Two sequences come first, each chain numbered in order from its first residue.

Target, a heavy metal resistance protein from Burkholderiales: MHPSILFTALLSGPILVTAPSAALAQHAAHHPSVAPERATPYAGMQGRDIKALSPQQVADLREGKGMSLALAAELNGFPGPSHVLELADALGLSAEQRARTQQLLEQMKAQARTLGAEVIAAEGRLDALFKEHRVSRDNLLAATLQVANAQGQLRAAHLEYHLSMSELLTARQIAVYNQLRGY
Starting binder, a nanobody: QVQLVESGGGSVQAGGSLRLSCAASGSTVSDLGMAWFRQAPGKGREGVAVISRHIFYADAVKGRFTISQDNAKNTLYLQMNSLKPEDTAMYYCAAVDKKKRRFAILLPDFYEYWGQGTQVTVSS

The two are predicted to dock like this:
């Protein structure tokens, strides 16, 4: 006359099921450690001089590279001097147009290098506020607006050189350019 | 109604210095992209230097010439050092409204206003 009801609720051991197929695909999306190397998106970037700029971005800014800054002009019928010069024969550029296009390209690069250095300096000042623990809400806003202004000036320069390039071409030459570029 | 008047040209021996001035009226120099051009006899106008948001120099004058503005005097300057016989030309001040061109370009096609020129002669 003893119902010793000891319900031993056996919690089964580890619930980890080594199902190799569909479960791994789902768990890979939520797994805390996905990659064997750097699993976090920013790991290693803390060694940069300016945390927000990659070494390639710094080099491109210093060299006055296009960095896709003029796509709004290029892809809407406003040729850039670099590609106009590459297509000079097919466009039928006069000797005067070739010389002016070369000068425009040289001046665009020189100005882009100057403005690119200003972007680097503005980003460097923003980074320094955090690095040196000097940041406040007021100086944060001021520094971020200086970065935005420097970036806007650089983009505007690239776009304005496309406007100036278009002024040195005929409407027919622009139409041929767009066709040759596949636009 | 922008008017530009150059001065300060003259004759100088090679290695000498001159300072050109361009007095502007009808607009403030801070509202203008401004440049110096030069023209030797029988040649086209050649860009020397431009000042707007940024300064750009022709390769032939880099390190020898300095472009600047004095907003209080409404005047553009060209300081010309280490002058060479090849610098002999008529020098022209030119301007364009910054509202029309924010990044003034050292090509004569893009300038609206021109001075009369001032002669610079560099003897060997």
């Amino acid at each position: 006359m003893h119902p010793s009801i000891l319900f031993t609720a056996l919690l089964s051991g580890p619930i980890l099921v080594t199902a190799p197929s569909a479960a791994l695909a789902q768990h890979a999306a939520h797994h805390p450690s996905v990659a064997p190397e750097r699993a976090t998106p920013y790991a290693g970037m803390q060694g940069r001089d300016i945390k927000a700029l990659s070494p390639q971005q710094v080099a491109d800014l210093r060299e006055g590279k296009g960095m896709s800054l003029a796509l709004a002009a290029e892809l809407n019928g406003f040729p850039g001097p670099s590609h106009v010069l590459e297509l000079a024969d097919a466009l039928g550029l006069s000797a005067e147009q070739r010389a002016r296009t070369q000068q425009l390209l040289e001046q665009m690069k020189a100005q882009a290098r100057t403005l690119g250095a200003e972007v680097i300096a503005a980003e460097g000042r923003l980074d320094a506020l955090f690095k040196e623990h000097r940041v406040s809400r007021d100086n944060l806003l001021a520094a971020t607006l200086q970065v935005a202004n420097a970036q806007g000036q650089l983009r505007a320069a690239h776009l304005e050189y496309h406007l100036s390039m278009s002024e040195l071409l005929t409407a027919r030459q622009i139409a041929v350019y767009n066709q040759l570029r596949g636009y | 109604q922008v008017q530009l008047v150059e001065s300060g040209g003259g004759s100088v021996q090679a290695g000498g210095s001159l300072r050109l001035s361009c007095a502007a009226s009808g607009s403030t120099v801070s509202d203008l992209g401004m440049a110096w051009f030069r023209q030797a006899p029988g040649k086209g106008r050649e860009g020397v230097a431009v000042i707007s948001r940024h300064i750009f120099y022709a390769d032939a004058v880099k390190g020898r010439f300095t472009i600047s503005q004095d907003n209080a005097k409404n005047t553009l300057y060209l300081q010309m050092n280490s002058l060479k016989p090849e610098d002999t030309a008529m020098y022209y001040c030119a301007a364009v409204d910054k509202k029309k061109r924010r990044f003034a370009i050292l090509l004569p096609d893009f300038y609206e206003y021109w001075g009369q020129g001032t002669q610079v002669t560099v003897s060997s």

The site is a helical surface on the target. One stretch runs from Arg100 to Glu118, another from Gln153 to Leu168. It mixes charged residues (Arg100, Glu118, Glu160, Glu167), polar glutamines, and small or greasy patches such as Ala110, Leu115, Ala156 and Leu168.

The starting nanobody meets it with two loops. In CDR2, the binder's Arg53 hydrogen-bonds to the target's Gln153, His54 lies against Gln111 and Leu115, and Phe56 covers Gln107 and Ala110. In CDR3, the binder's Arg101 forms a salt bridge with the target's Glu167, Phe103 sits among Gln111, Ala156, Ala157 and Glu160, Ile105 meets Leu104 and Tyr161, Leu107 touches Gln103, Asp109 pairs with Arg100, and Phe110 rests on Ser164, Glu167 and Leu168. The backbones of Arg102 and Phe103 hydrogen-bond to Glu160, and that of Leu106 to Gln107.

Every structure and outcome here is a model's prediction; none has been measured in a laboratory. Each step is judged against the working design, the best one so far.

Problem: Three CDR3 residues of the starting design change together: R101K, L107V and F110Y. Each new side chain resembles the old one. What happens to predicted binding?

Solution: Predicted binding is far weaker, and the starting design remains the working design. Arg101 had its salt bridge with the target's Glu167, Leu107 its contact with Gln103, and Phe110 its place over Ser164, Glu167 and Leu168. The model finds no dependable placement for the variant, so its new contacts cannot be read. Tyr110 adds a polar hydroxyl to a greasy ring, which may suit the spot near Leu168 less well, but the step cannot separate the three substitutions.

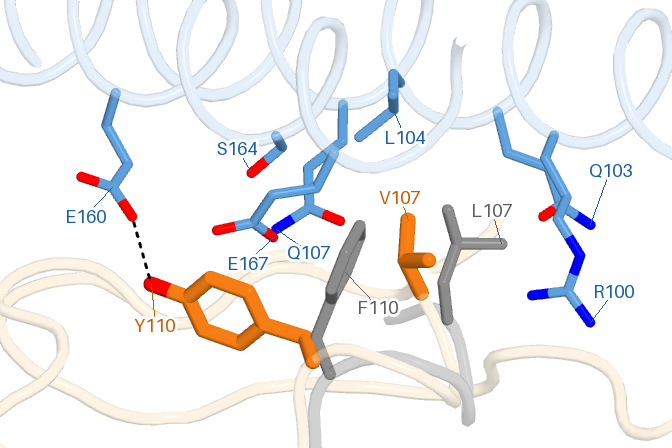
Close-up of L107V and F110Y, with the old side chains gray, the new ones orange, and target residues including Gln103, Ser164 and Glu167 blue. The close-ups each come from a single predicted structure, whose polar contacts are dashed; the description keeps to bonds found in a majority of the models.

Problem: The working design now takes L106Q, L107V and F110L, all in CDR3. How does a polar residue at 106 fare beside two smaller or reshaped greasy ones?

Solution: The variant scores far below the working design, which stays unchanged. Leu106 had given the target's Gln107 a hydrogen bond through its backbone, Leu107 had touched Gln103, and Phe110 had covered Ser164, Glu167 and Leu168. None of these contacts can be confirmed afterwards, because the predicted position is unreliable. Leu110 is greasy but has no aromatic ring, so it probably covers less of the target; how much that matters here is unresolved.

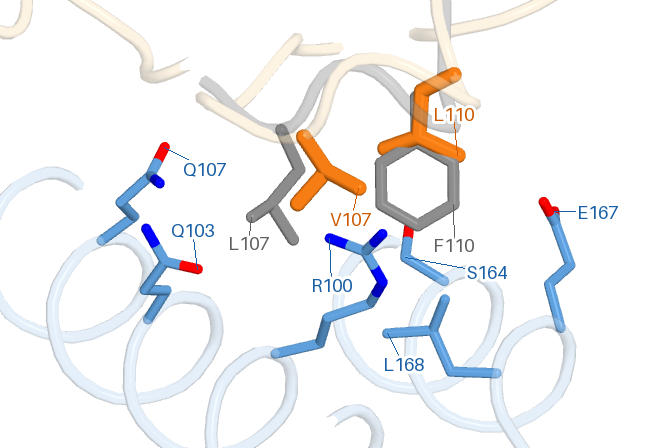
Close-up of F110L and L107V, laid onto the earlier design's pose, with the target's Gln103, Ser164, Glu167 and Leu168.

Problem: R102Y, I105P and D109E enter CDR3 together. One replaces a charge with an aromatic ring, one brings in a proline, and one lengthens an acid. Is the result stronger or weaker?

Solution: Predicted binding is stronger, and all three substitutions join the working design. The old contacts largely survive. Tyr102 keeps the backbone hydrogen bond to the target's Glu160, Pro105 still meets Leu104 and Tyr161, and Glu109 still pairs with Arg100, though it now lies near the like-charged Glu96 of the target. The binder's unchanged Leu107 also gains contact with Arg100. That gain may help, but the contacts do not fully explain the improvement or say which substitution earns it.

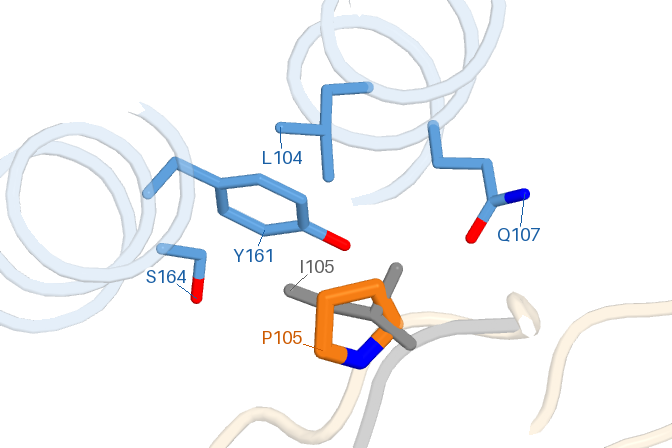
Close-up of I105P, with the target's Leu104, Gln107, Tyr161 and Ser164.

Problem: R53K in CDR2 joins L106H and F110V in CDR3. The first keeps a positive charge, the second brings in a polar ring, and the third trims a large side chain. Does the working design benefit?

Solution: These substitutions are predicted to weaken binding greatly, so none is kept. In the working design, Arg53 forms a salt bridge with the target's Glu118 and a hydrogen bond to Gln153. Leu106 bonds to Gln107 through its backbone, and Phe110 covers Ser164, Glu167 and Leu168. The variant's contacts are too uncertain to compare. Val110 is much smaller than phenylalanine and likely leaves part of that surface uncovered, though Lys53 or His106 could equally be at fault.

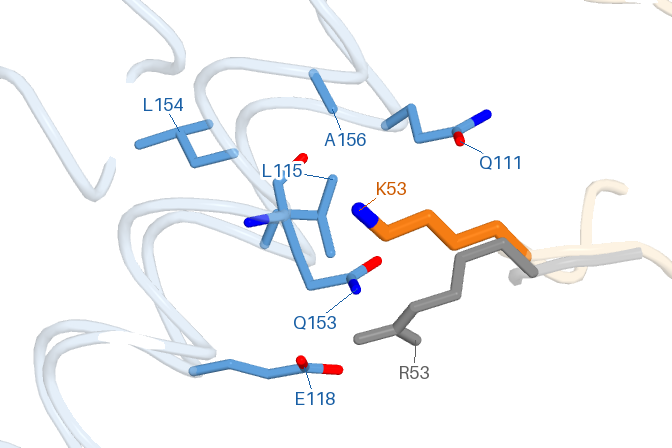
Close-up of R53K, laid onto the earlier design's pose, with target residues including Glu118 and Gln153.

Problem: Y102D, F103W and F110W put one acid and two larger aromatic rings into CDR3. Can the target's surface accommodate them?

Solution: The variant scores far below the working design, and the substitutions are dropped. Tyr102 had its backbone bond to the target's Glu160. Phe103 made one too, while its ring lay among Gln111, Leu115, Ala156 and Ala157. Phe110 sat over Ser164, Glu167 and Leu168. No trustworthy arrangement replaces these. Asp102 would bring a negative charge towards Glu160, a plausible source of repulsion, but the two tryptophans change at the same time.

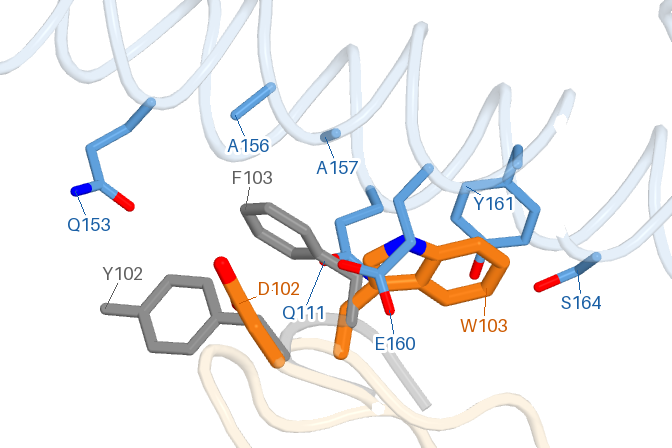
Close-up of F103W and Y102D, laid onto the earlier design's pose, with target residues including Gln111, Ala156 and Glu160.

Problem: H54F in CDR2 is combined with R101G and L107N in CDR3. One position becomes greasier, one loses its side chain, and one turns polar. What does the prediction say?

Solution: Predicted binding is much weaker, and the working design stands. His54 had rested against the target's Gln111, Thr114 and Leu115, Arg101 had paired with Glu167, and Leu107 had met Arg100, Gln103 and Leu104. The model cannot settle where the variant sits. Gly101 has no charge with which to answer Glu167, which probably costs something, although the share due to each substitution is unknown.

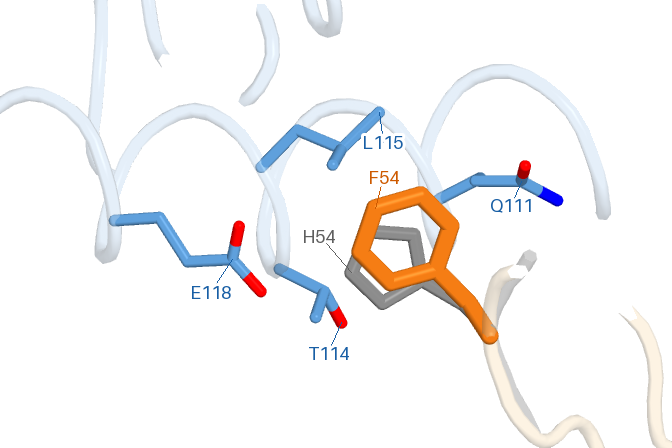
Close-up of H54F, laid onto the earlier design's pose, with the target's Gln111, Thr114, Leu115 and Glu118.

Problem: L107I, P108V and E109V make this stretch of CDR3 a run of branched, greasy residues, and an acid disappears. Does that help or hurt?

Solution: The variant scores above the working design and replaces it, carrying all three substitutions forward. Ile107 keeps its predecessor's contacts with the target's Arg100, Gln103 and Leu104. Pro108 had only a marginal contact with Arg100, and Val108 has no lasting one. Val109 gives up the salt bridge with Arg100 but still lies against it. Removing the negative charge near the target's Glu96 may repay that loss, though the three substitutions are not tested apart.

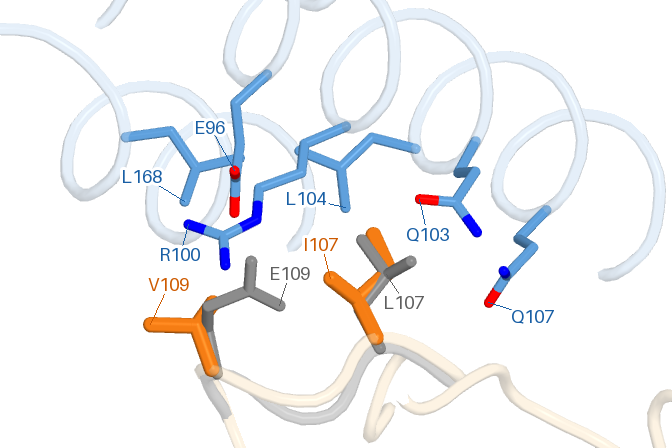
Close-up of L107I and E109V, with target residues including Glu96, Arg100, Gln103 and Leu104.

Problem: H54Y, F103W and I107R are placed in the new working design. Two bring larger aromatic groups, and one brings a long, charged side chain. Where does this lead?

Solution: Together they are predicted to weaken binding severely, and the working design is retained. His54 had touched the target's Gln111, Phe103 had filled the area around Leu115, Ala156 and Ala157, and Ile107 had sat by Arg100, Gln103 and Leu104. The variant's own contacts remain undefined. Arg107 would put a positive charge near the target's Arg100, so repulsion is a reasonable suspicion, not a proven cause.

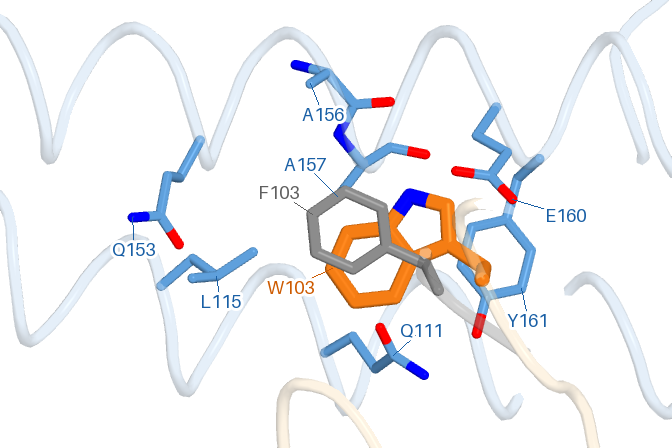
Close-up of F103W, laid onto the earlier design's pose, with target residues including Gln111, Leu115, Ala156 and Glu160.

Problem: F56R in CDR2 comes with Y102D and L106D in CDR3, so three uncharged residues become charged. How does the target respond?

Solution: Predicted binding drops far below that of the working design, and nothing is carried forward. Phe56 had covered the target's Gln107 and Ala110, while the backbones of Tyr102 and Leu106 had bonded to Glu160 and Gln107. None of this can be traced in the variant. Arg56 swaps a greasy ring for a charge beside Ala110, which likely fits poorly, but the two new acids may also contribute.

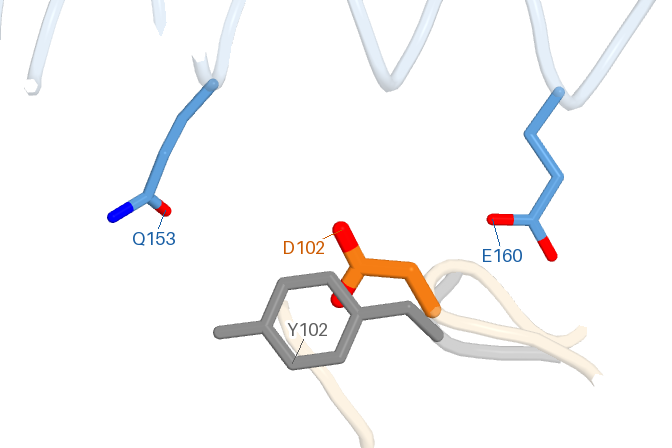
Close-up of Y102D, laid onto the earlier design's pose, with the target's Gln153 and Glu160.

Problem: F56Q, F103L and P105A remove two aromatic rings and shrink a proline. Can smaller or more polar side chains hold the same surface?

Solution: The variant scores far below the working design, which does not change. Phe56 had lain over the target's Gln107 and Ala110, Phe103 among Gln111, Leu115, Ala156, Ala157 and Glu160, and Pro105 against Leu104 and Tyr161. The prediction offers no firm replacement for these contacts. Less greasy surface at all three positions is a likely shared reason, with no way to rank them.

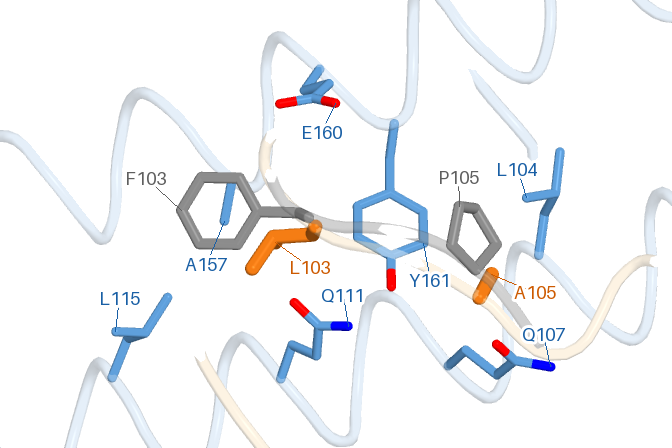
Close-up of F103L and P105A, laid onto the earlier design's pose, with target residues including Leu104, Gln111, Ala157 and Tyr161.

Problem: H54F, I107N and V109D alter both loops. A histidine becomes a greasy ring, and two greasy residues become polar or acidic. Is this a better match?

Solution: It is predicted to weaken binding by a wide margin, so the working design stays. His54 had met the target's Gln111, Ile107 had lain by Arg100, Gln103 and Leu104, and Val109 had rested on Arg100. Where the new side chains would go is unclear. Asn107 is polar where a greasy side chain had met Leu104, which may be a poor exchange. Asp109 is harder to blame, since the starting design carried it.

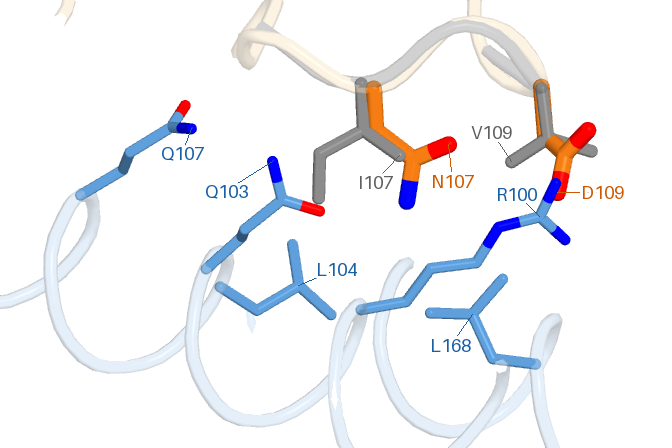
Close-up of I107N and V109D, laid onto the earlier design's pose, with target residues including Arg100, Gln103 and Leu104.

Problem: F56Y adds a hydroxyl in CDR2, while Y102I and L106F exchange ring and chain in CDR3. Does the working design gain from this?

Solution: Predicted binding is far weaker, and all three are discarded. Phe56 had covered the target's Gln107 and Ala110, and the backbones of Tyr102 and Leu106 had reached Glu160 and Gln107. The variant has no reliable placement. The old contacts do not explain the size of the fall, because two of them come from the backbone, which these substitutions do not remove.

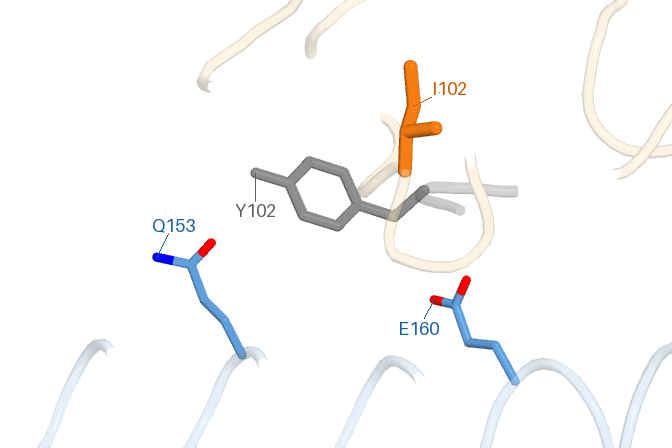
Close-up of Y102I, with the target's Gln153 and Glu160.

Problem: F56W, Y102K and P105L enlarge one ring, replace another with a positive charge, and turn a proline into leucine. What is the verdict?

Solution: The variant scores far below the working design, which is kept. Phe56 had touched the target's Gln107 and Ala110, Tyr102 had bonded to Glu160 through its backbone, and Pro105 had met Leu104 and Tyr161. Their fate is uncertain in the prediction. Trp56 may be too bulky for the space phenylalanine fills. Positive charge at 102 is a weaker suspect, as the starting design had arginine there.

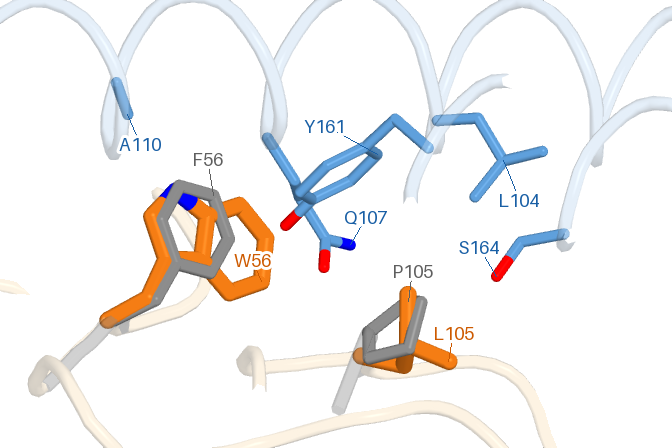
Close-up of P105L and F56W, laid onto the earlier design's pose, with target residues including Leu104, Gln107, Ala110 and Tyr161.

Problem: F103L and F110L remove two rings from CDR3, and A104Y adds one between them. Does moving the aromatic group pay?

Solution: The trio is predicted to weaken binding heavily, and the working design continues. Phe103 had sat among the target's Gln111, Leu115, Ala156, Ala157 and Glu160, and Phe110 over Ser164, Glu167 and Leu168, whereas Ala104 had no lasting contact. The model does not show what Tyr104 would touch. Losing both rings from surfaces they covered probably hurts, but the bulk of Tyr104 cannot be excluded.

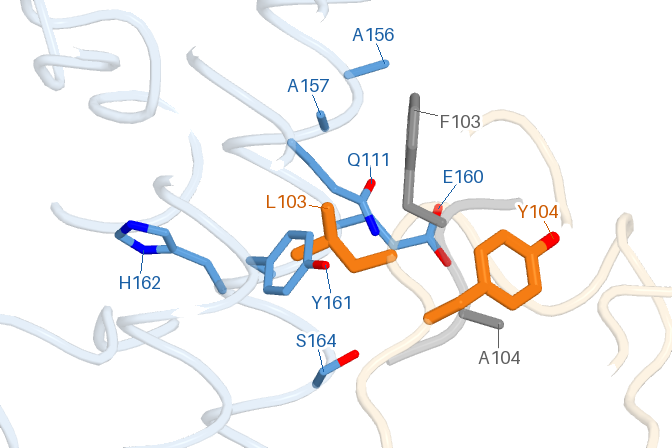
Close-up of F103L and A104Y, laid onto the earlier design's pose, with target residues including Gln111, Ala156, Glu160 and Tyr161.

Problem: Y102G, L106I and F110V leave CDR3 with less side chain at two positions and a reshaped one at the third. Is the lighter loop an improvement?

Solution: Predicted binding is far weaker, and no substitution is adopted. The backbones of Tyr102 and Leu106 had bonded to the target's Glu160 and Gln107, and Phe110 had covered Ser164, Glu167 and Leu168. Nothing definite can be said of the variant's contacts. Val110 offers less surface than phenylalanine, a likely handicap, yet Gly102 and Ile106 arrive with it.

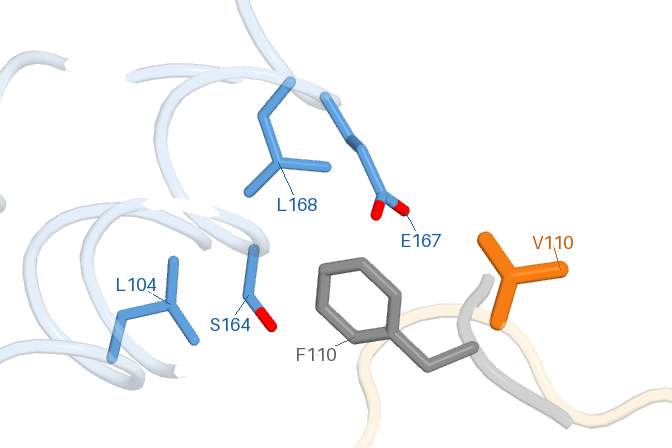
Close-up of F110V, laid onto the earlier design's pose, with the target's Leu104, Ser164, Glu167 and Leu168.

Problem: K100N removes a charge, I107P introduces a proline, and V109L enlarges a greasy side chain. How does this CDR3 compare with the working one?

Solution: It scores far below, and the working design is unchanged. Lys100 had made only slight contact with the target's Glu160, Ile107 had met Arg100, Gln103 and Leu104, and Val109 had lain against Arg100. The variant's position is not predicted with any certainty. Asn100 gives up a positive charge near Glu160, which may cost a little, but the contacts do not single out a main cause.

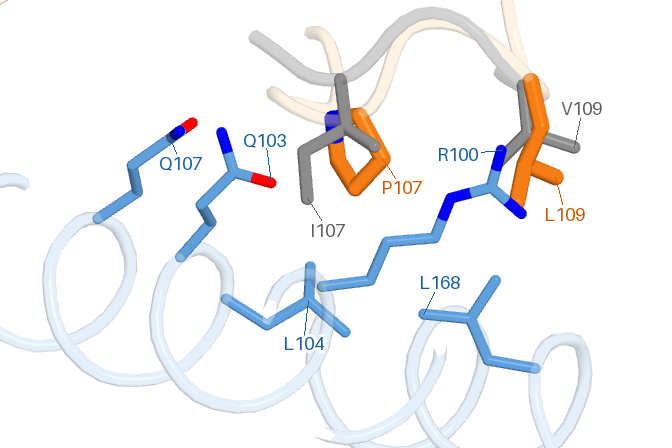
Close-up of I107P and V109L, laid onto the earlier design's pose, with target residues including Arg100, Gln103 and Leu104.

The overall best is the working design that carries R102Y, I105P, L107I, P108V and, at position 109, valine in place of the original aspartate. It is predicted to bind more strongly than the starting nanobody.

Final design: QVQLVESGGGSVQAGGSLRLSCAASGSTVSDLGMAWFRQAPGKGREGVAVISRHIFYADAVKGRFTISQDNAKNTLYLQMNSLKPEDTAMYYCAAVDKKKRYFAPLIVVFYEYWGQGTQVTVSS

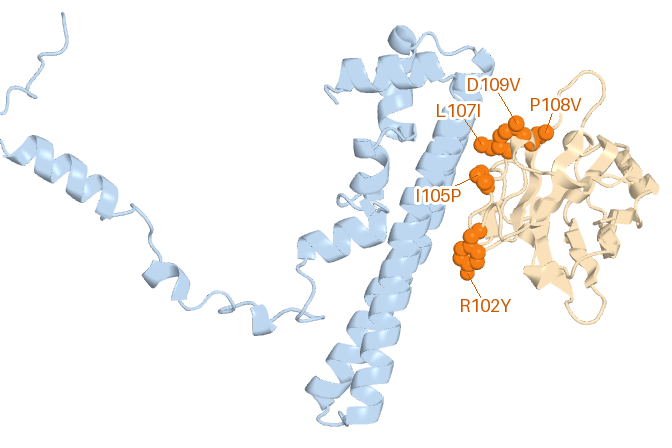
The whole final complex, with the target pale blue, the binder pale orange, and the side chains that differ from the start shown as orange spheres.

What does this target want from a binder? The predictions favor greasy aromatic rings at three binder positions: Phe56 over the target's Gln107 and Ala110, Phe103 among Gln111, Leu115, Ala156 and Ala157, and Phe110 by Ser164, Glu167 and Leu168. Every replacement tried there, larger, smaller or more polar, belongs to a losing set. They also favor arginine at 53 and 101, facing Glu118 and Glu167, and histidine at 54.

Position 107 suits leucine or isoleucine beside Arg100, Gln103 and Leu104; valine, asparagine, arginine and proline appear only in losing sets. Position 105 accepts isoleucine or proline against Leu104 and Tyr161. At 109, aspartate, glutamate and valine all give a confident interface, with valine in the best design. Position 102 works as arginine or tyrosine, and Leu106 is best left alone, although its known contact comes from the backbone.

The predictions advise against an acid at 102 near Glu160, a positive charge at 107 near Arg100, and trimming the three phenylalanines. Because substitutions always came in groups, these are leanings, not separate proofs.